Researcher: The target is the universal stress protein UspA from Halobacteriales: MCLLGEYCCMTTYLVGTDGLETSAALSEYLGETVREGDVVHVVCALGPTPEQAEIDRGEEAIAVFADGLGDRISVEHHRPIRSTPPARELLITAREVDADRIVVGLRQHSRTERVISGSTAQDVLKNADRPVVAVPLDAA

The starting nanobody, numbered sequentially along its chain, is: QVQLQESGGGLVQAGGSLRLSCVASGRPVEELFMVWFRQAPGKERKFVAAIGGERTYYAESVKGRFTISRDNAKNTVHLQMNSLKPEDTAVYYCHSYDSDYDESYWGKGTQVTVSS

In silico complex, binder last:
């Protein structure tokens, strides 16, 4: 039990998502890890000129966390529009919110001929100044 | 292109059960990330449950009461809704995401009304 009151037991997470599947997987991980009073910041980096379809998918992806984690966890949504790669955007936001941990998805390969890489997770791991949790995504 | 059609909605008393179905066409349902959303009047659309590969996911408000499943032979996703409450009243939408084409598709929705 924390002797210094409620705030010394609080953990702040920064979570990067790029879609509904990533959000569902990360929300499941967080649901098993976070405690009442923790704060989850969710980032979906859109870049400087997102199309409406990208904005809509981003909003849907971010919303999964509030629904998945429920009312006992504080969820803060971020959709930065910067000309920066997604990994750098996550690192910047983690500093801005003073996150204790960064959480990202690690994507392997699709079940078809298309290949989806986890280069964002690798870049975050390479450049982070705080602990990073990489959650494997279900590729099939 | 993927097309989705929901069925199974209706009026039910609190504590009752309903089973929703979403028939997909155009792609095998096992290759899709399938999601149920719901939208109550005047409110934003909310995530309910999802199935992709062999994994299932649930919103906190429905855990233990709702079960999502997939029937690959019929190309259908089901949402078994038990212990229904008035706050479950909403239009339920089936959603699919096709990672091979980075495209998403929506059904037209099915109404679920839970009376007290």
């Amino acid at each position: 039990m924390c002797l210094l009151g409620e705030y010394c037991c609080m953990t702040t997470y920064l979570v990067g998502t790029d879609g509904l599947e990533t959000s569902a997987a990360l929300s499941e991980y967080l649901g098993e890890t976070v405690r009442e009073g923790d704060v989850v910041h969710v980032v979906c980096a859109l870049g400087p000129t997102p199309e409406q379809a990208e904005i809509d998918r981003g909003e849907e992806a971010i919303a999964v966390f509030a629904d998945g984690l429920g009312d006992r966890i504080s969820v803060e949504h971020h959709r930065p529009i910067r000309s920066t790669p997604p990994a750098r955007e996550l690192l910047i936001t983690a500093r801005e919110v003073d996150a204790d941990r960064i959480v990202v998805g690690l994507r392997q390969h699709s079940r078809t001929e298309r290949v989806i890489s986890g280069s964002t997770a690798q870049d975050v791991l390479k450049n982070a100044d705080r602990p990073v949790v990489a959650v494997p995504l279900d590729a099939a | 292109q993927v097309q989705l059609q929901e069925s199974g909605g209706g009026l039910v008393q609190a504590g009752g059960s309903l089973r929703l179905s979403c028939v997909a066409s155009g792609r095998p349902v096992e290759e899709l990330f399938m999601v149920w959303f719901r939208q109550a009047p005047g409110k934003e659309r909310k995530f309910v449950a999802a199935i992709g590969g062999e994994r299932t996911y649930y919103a906190e408000s429905v855990k233990g009461r709702f079960t999502i499943s997939r029937d690959n032979a019929k190309n259908t996703v089901h949402l078994q809704m038990n212990s229904l409450k008035p706050e479950d009243t909403a239009v339920y939408y089936c959603h699919s995401y096709d990672s091979d084409y980075d495209e998403s598709y929506w059904g037209k929705g099915t109404q679920v009304t839970v009376s007290s």

Modeller: All structures and binding effects discussed here are computed predictions rather than measurements.

Researcher: The first variant is F33V+S99N. The binder's F33, in CDR1, rests against target helix residues L20 and E21, while S99 in CDR3 has no steady contact. Is this bad news for binding?

Modeller: Yes, predicted binding is weaker, and the variant cannot be placed reliably on the target. Valine may be too small to replace the ring, though either substitution could be responsible.

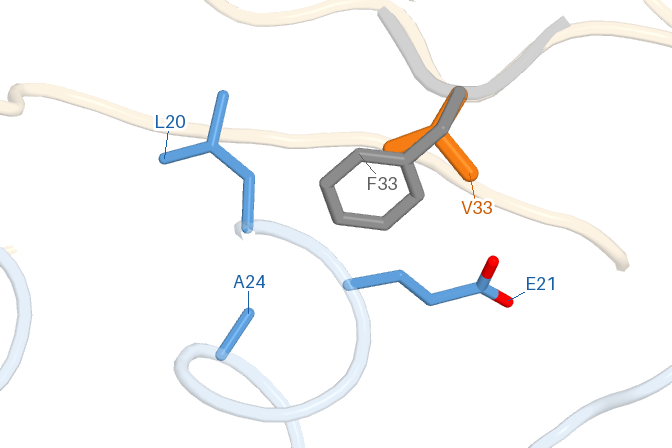
F33V laid onto the earlier design's pose, with the old side chain gray, the new one orange, and target L20, E21 and A24 blue. Here and below, any dashes link polar atoms that lie close in one sampled model; the text counts only contacts that most of the models share.

Researcher: E31 in CDR1 grazes target R111, and D100 in CDR3 lies against target T112. Does E31D+D100E reduce affinity?

Modeller: No, predicted affinity seems steady, and the parent sequence stays. Neither new residue keeps a stable contact, which suggests those loop contacts contribute little.

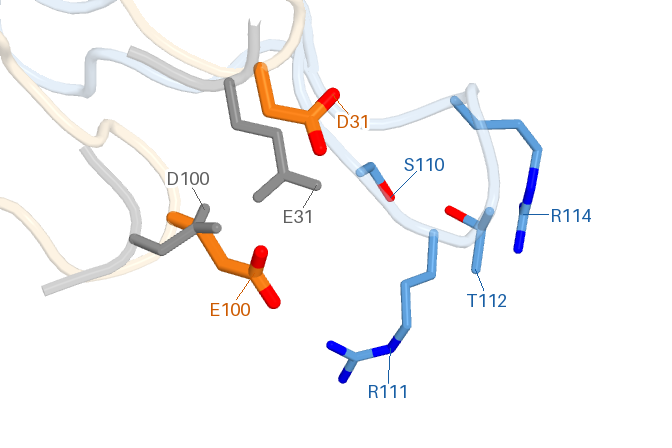
E31D+D100E, shown with target S110, R111, T112 and R114.

Researcher: V35 in CDR1 just brushes target L20, and G53 in CDR2 has no regular partner. Claim: V35E+G53N and the parent sequence bind about equally. True or false?

Modeller: False; the variant is predicted to bind worse, with no clear binding arrangement. A charge beside the target's leucine may be costly, but its effect is not separated from that of G53N.

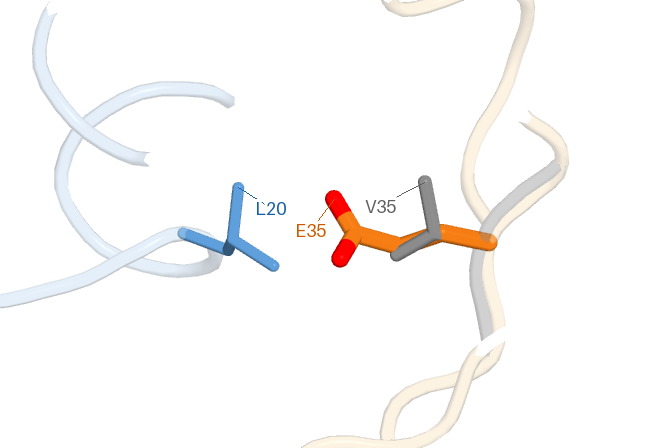
V35E laid onto the earlier design's pose, with target L20.

Researcher: G53Y changes only that unengaged glycine. Does this variant bind more tightly than the parent sequence?

Modeller: Yes, it is predicted to bind far more tightly and becomes the parent sequence. Y53 makes a backbone hydrogen bond to target D138 and sits against A139. The large ring probably helps hold the target's C-terminal tail by offering a surface that glycine lacks.

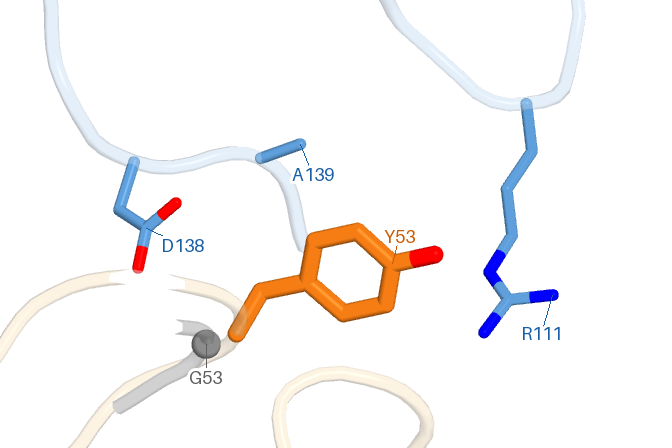
G53Y, shown with target R111, D138 and A139.

Researcher: G52 in CDR2 lightly touches target D138, and the binder's D100 now lacks a steady contact. Does G52F+D100E lose affinity?

Modeller: Yes, much of the predicted affinity is lost, and no dependable pose emerges. Since D100E is tolerated in an earlier pair, the likelier cause is phenylalanine crowding the target's tail.

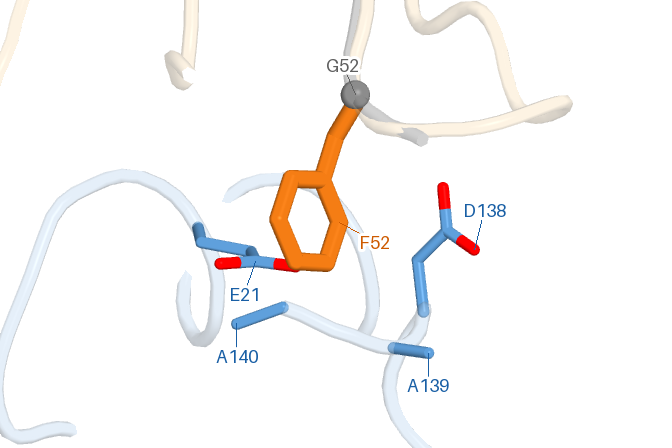
G52F laid onto the earlier design's pose, with target E21, D138, A139 and A140.

Researcher: F33S+D100V replaces the ring on target L20 and E21, along with the free CDR3 aspartate. Is that bad news for binding?

Modeller: Yes, very bad news in the predictions, which leave the binder's placement uncertain. A small polar serine would give up the ring's hydrophobic packing, although D100V may also contribute.

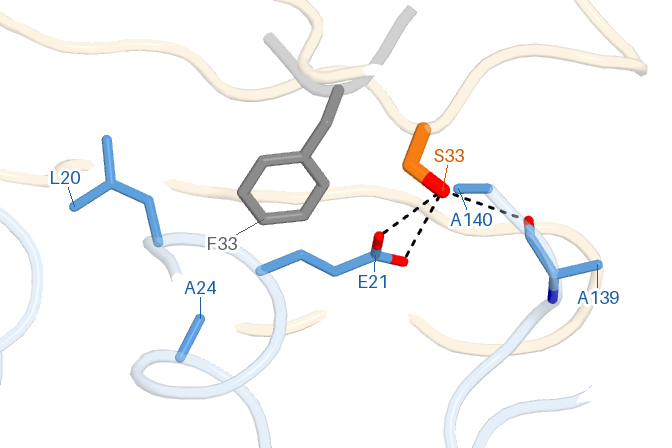
F33S, shown with target L20, E21, A24, A139 and A140.

Researcher: In CDR2, E54 and R55 both make backbone hydrogen bonds to target D138. R55 also leans on it, while E54 brings a like charge close. Does E54N+R55K reduce affinity?

Modeller: No, predicted affinity seems to increase, and both substitutions are carried forward. The backbone bonds persist, and K55 lies against target D138 while forming a salt bridge with E28. The binder's framework residues F37 and F47 also gain contacts with target V64 and G68, respectively. Relieved repulsion and the salt bridge could each explain the gain.

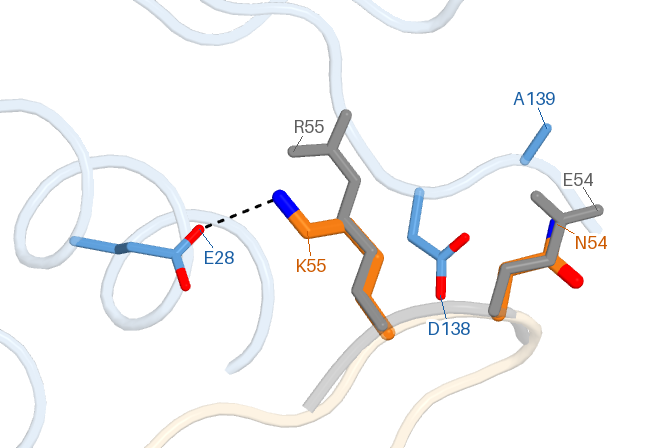
E54N+R55K, shown with target E28, D138 and A139.

Researcher: The binder's F33 covers target L20 and E21, and its Y53 engages target D138, A139 and A140. Claim: F33Y+Y53R binds about as well as the parent sequence. True or false?

Modeller: False; modelled binding is far worse, without a trustworthy pose. The added hydroxyl may not fit at 33, or arginine may be a poor replacement for the flat ring at 53.

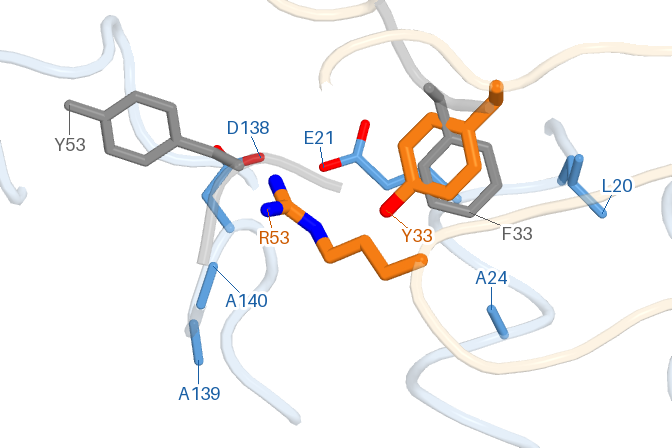
F33Y+Y53R, shown with target L20, E21, A24, D138, A139 and A140.

Researcher: Y57 in CDR2 lies across target A24, A25 and E28, while Y97 in CDR3 skims target R57. Does Y57F+Y97L bind more tightly than the parent sequence?

Modeller: No; predicted binding is much weaker, and the new contacts are uncertain. One substitution removes a hydroxyl and the other an aromatic ring, and this pair alone cannot show which matters.

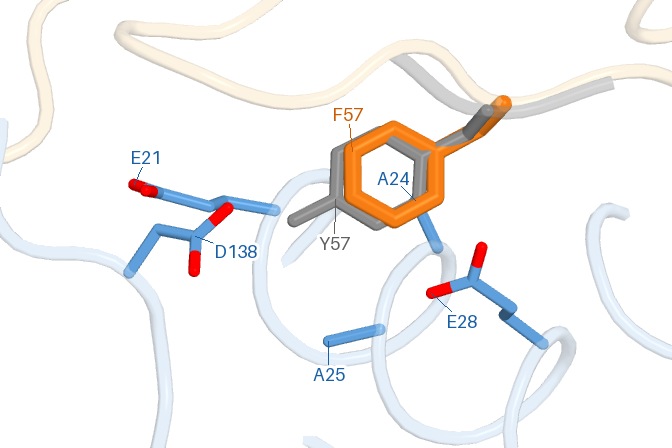
Y57F, shown with target E21, A24, A25, E28 and D138.

Researcher: Y58 in CDR2 grazes target G68, and D102 in CDR3 forms a salt bridge with target R57. Does Y58D+D102G lose affinity?

Modeller: Yes, computed affinity drops. D58 still brushes target G68, but G102 scarcely reaches target R57. Losing the salt bridge is a plausible cause, though a new acid at 58 may also suit this acidic surface poorly.

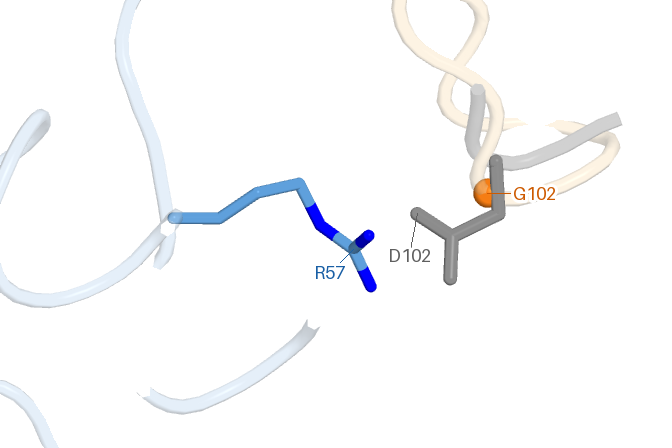
D102G, shown with target R57.

Researcher: A59 in CDR2 sits against target D67. Is A59L bad news for binding?

Modeller: Yes, predicted binding falls sharply, and no convincing complex forms. The binder's neighbouring E60 makes a backbone-to-backbone hydrogen bond with target D67, so the chains probably lie too close to admit leucine.

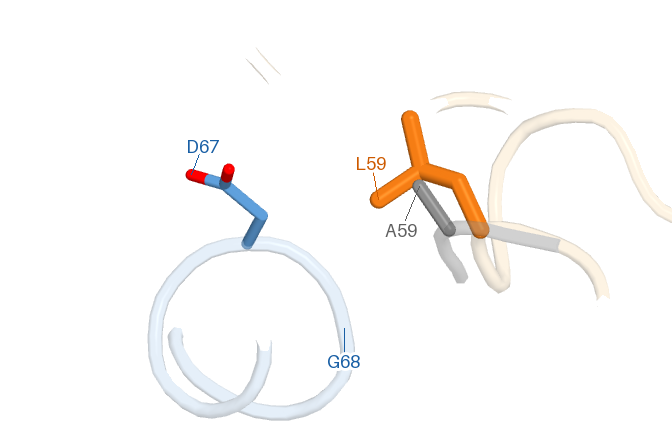
A59L, shown with target D67 and G68.

Researcher: Y57F alone alters the ring on target A24, A25 and E28. Does it reduce affinity?

Modeller: Yes, predicted affinity seems to decrease greatly even without Y97L, and the pose is again unresolved. The hydroxyl therefore appears important. It might serve a polar role near target E28, but the parent sequence's contacts show no hydrogen bond to explain the loss.

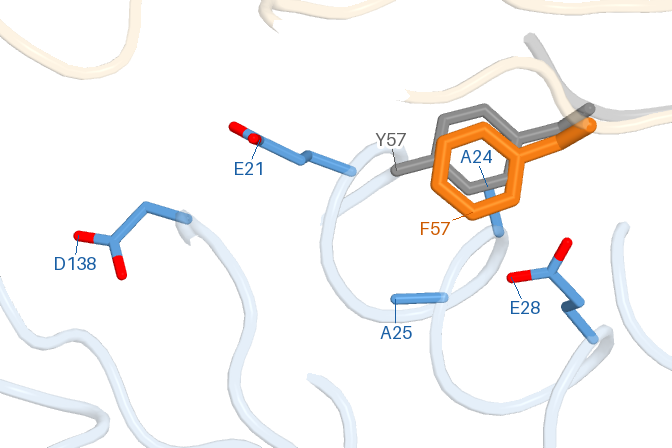
Y57F alone, shown with target E21, A24, A25, E28 and D138.

Researcher: Neither S99 nor D100 in CDR3 touches the target consistently. Claim: S99R+D100E and the parent sequence bind about equally. True or false?

Modeller: False; the variant is predicted to bind better and becomes the parent sequence. The local contacts do not explain why: R99 sits near the like charge of target R107, and E100 has no steady partner. The binder's N54 gains a hydrogen bond to target D138, so the benefit may be indirect.

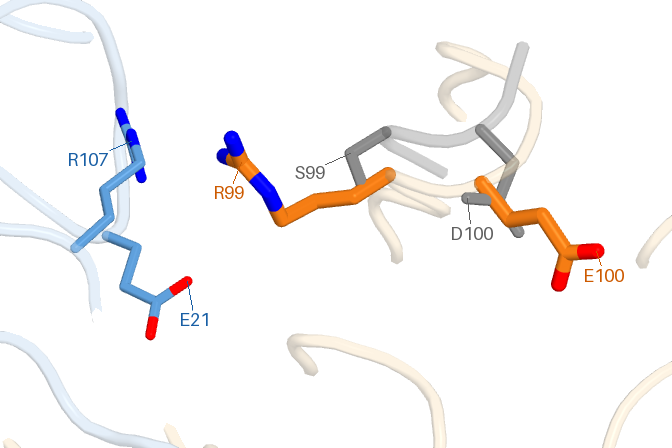
S99R+D100E, shown with target E21 and R107.

Researcher: Y101 and S104 in CDR3 also lack stable contacts. Does Y101E+S104D bind more tightly than the parent sequence?

Modeller: No; modelled binding is weaker. E101 stays unengaged, while D104 meets target R57 in a salt bridge. Meanwhile, the binder's F37 trades target V64 for L20, and its F47 loses target G68. That rearrangement may cost more than the bridge provides.

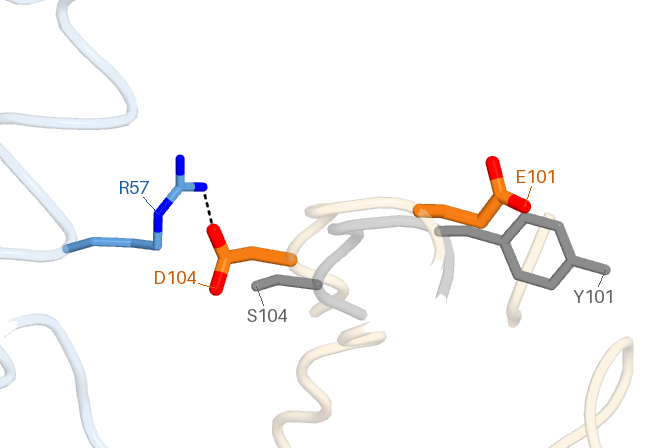
Y101E+S104D, shown with target R57.

Researcher: Does S104D alone, replacing that uninvolved serine, lose affinity?

Modeller: Yes, predicted affinity is lost. D104 again pairs with target R57, and the binder's R99 adds a salt bridge to target E21, yet the same framework contacts shift. S104D is thus sufficient for the change, perhaps because it draws the binder away from better packing on the helix.

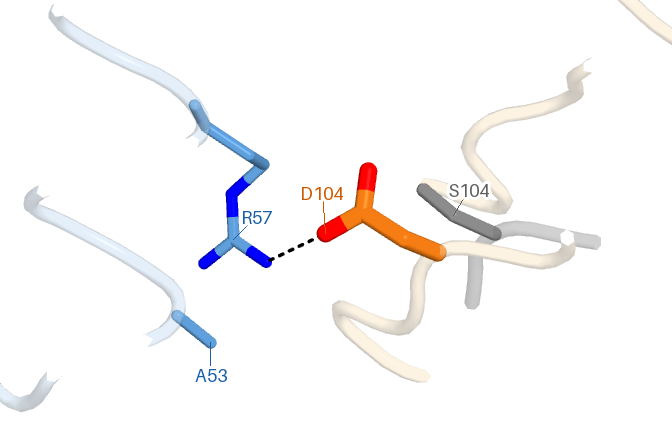
S104D, shown with target A53 and R57.

Researcher: Which design is best overall?

Modeller: It carries G53Y+E54N+R55K+S99R+D100E and is predicted to bind far better than the start, with moderate confidence in its interface. Its sequence is: QVQLQESGGGLVQAGGSLRLSCVASGRPVEELFMVWFRQAPGKERKFVAAIGYNKTYYAESVKGRFTISRDNAKNTVHLQMNSLKPEDTAVYYCHSYDREYDESYWGKGTQVTVSS

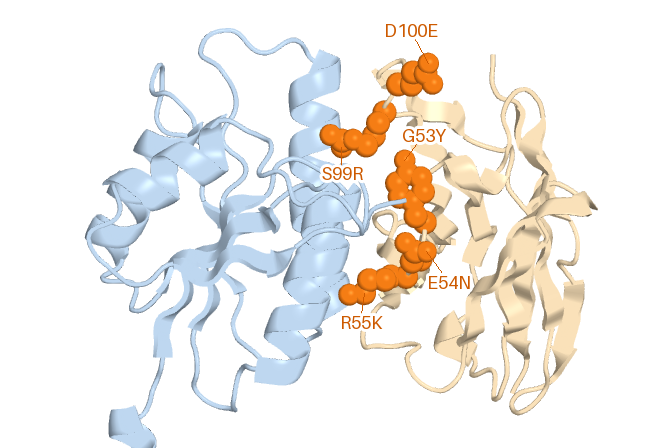
The whole final complex, with the target pale blue, the binder pale orange, and side chains that differ from the start as orange spheres.

Researcher: What does this target want from a binder?

Modeller: The predictions favor aromatic side chains on its helices: F33 on target L20 and E21, Y57 on target A24, A25 and E28, and framework F37 and F47 across target V64, D67 and G68. Along the target's tail, they favor tyrosine at binder position 53, followed by neutral N54 and positive K55 as a pair. The binder's R45, K46 and K55 complement target E60, D67 and E28, respectively. R99 and E100 are favored together, for unclear reasons.

The predictions argue against removing the binder's Y57 hydroxyl, putting leucine at 59 or adding aspartate at 104. Less directly, paired substitutions suggest keeping F33 and D102, a small residue at 52 and an uncharged one at 35. Extra salt bridges are not expected to help if they come at the expense of the framework's packing on the helix.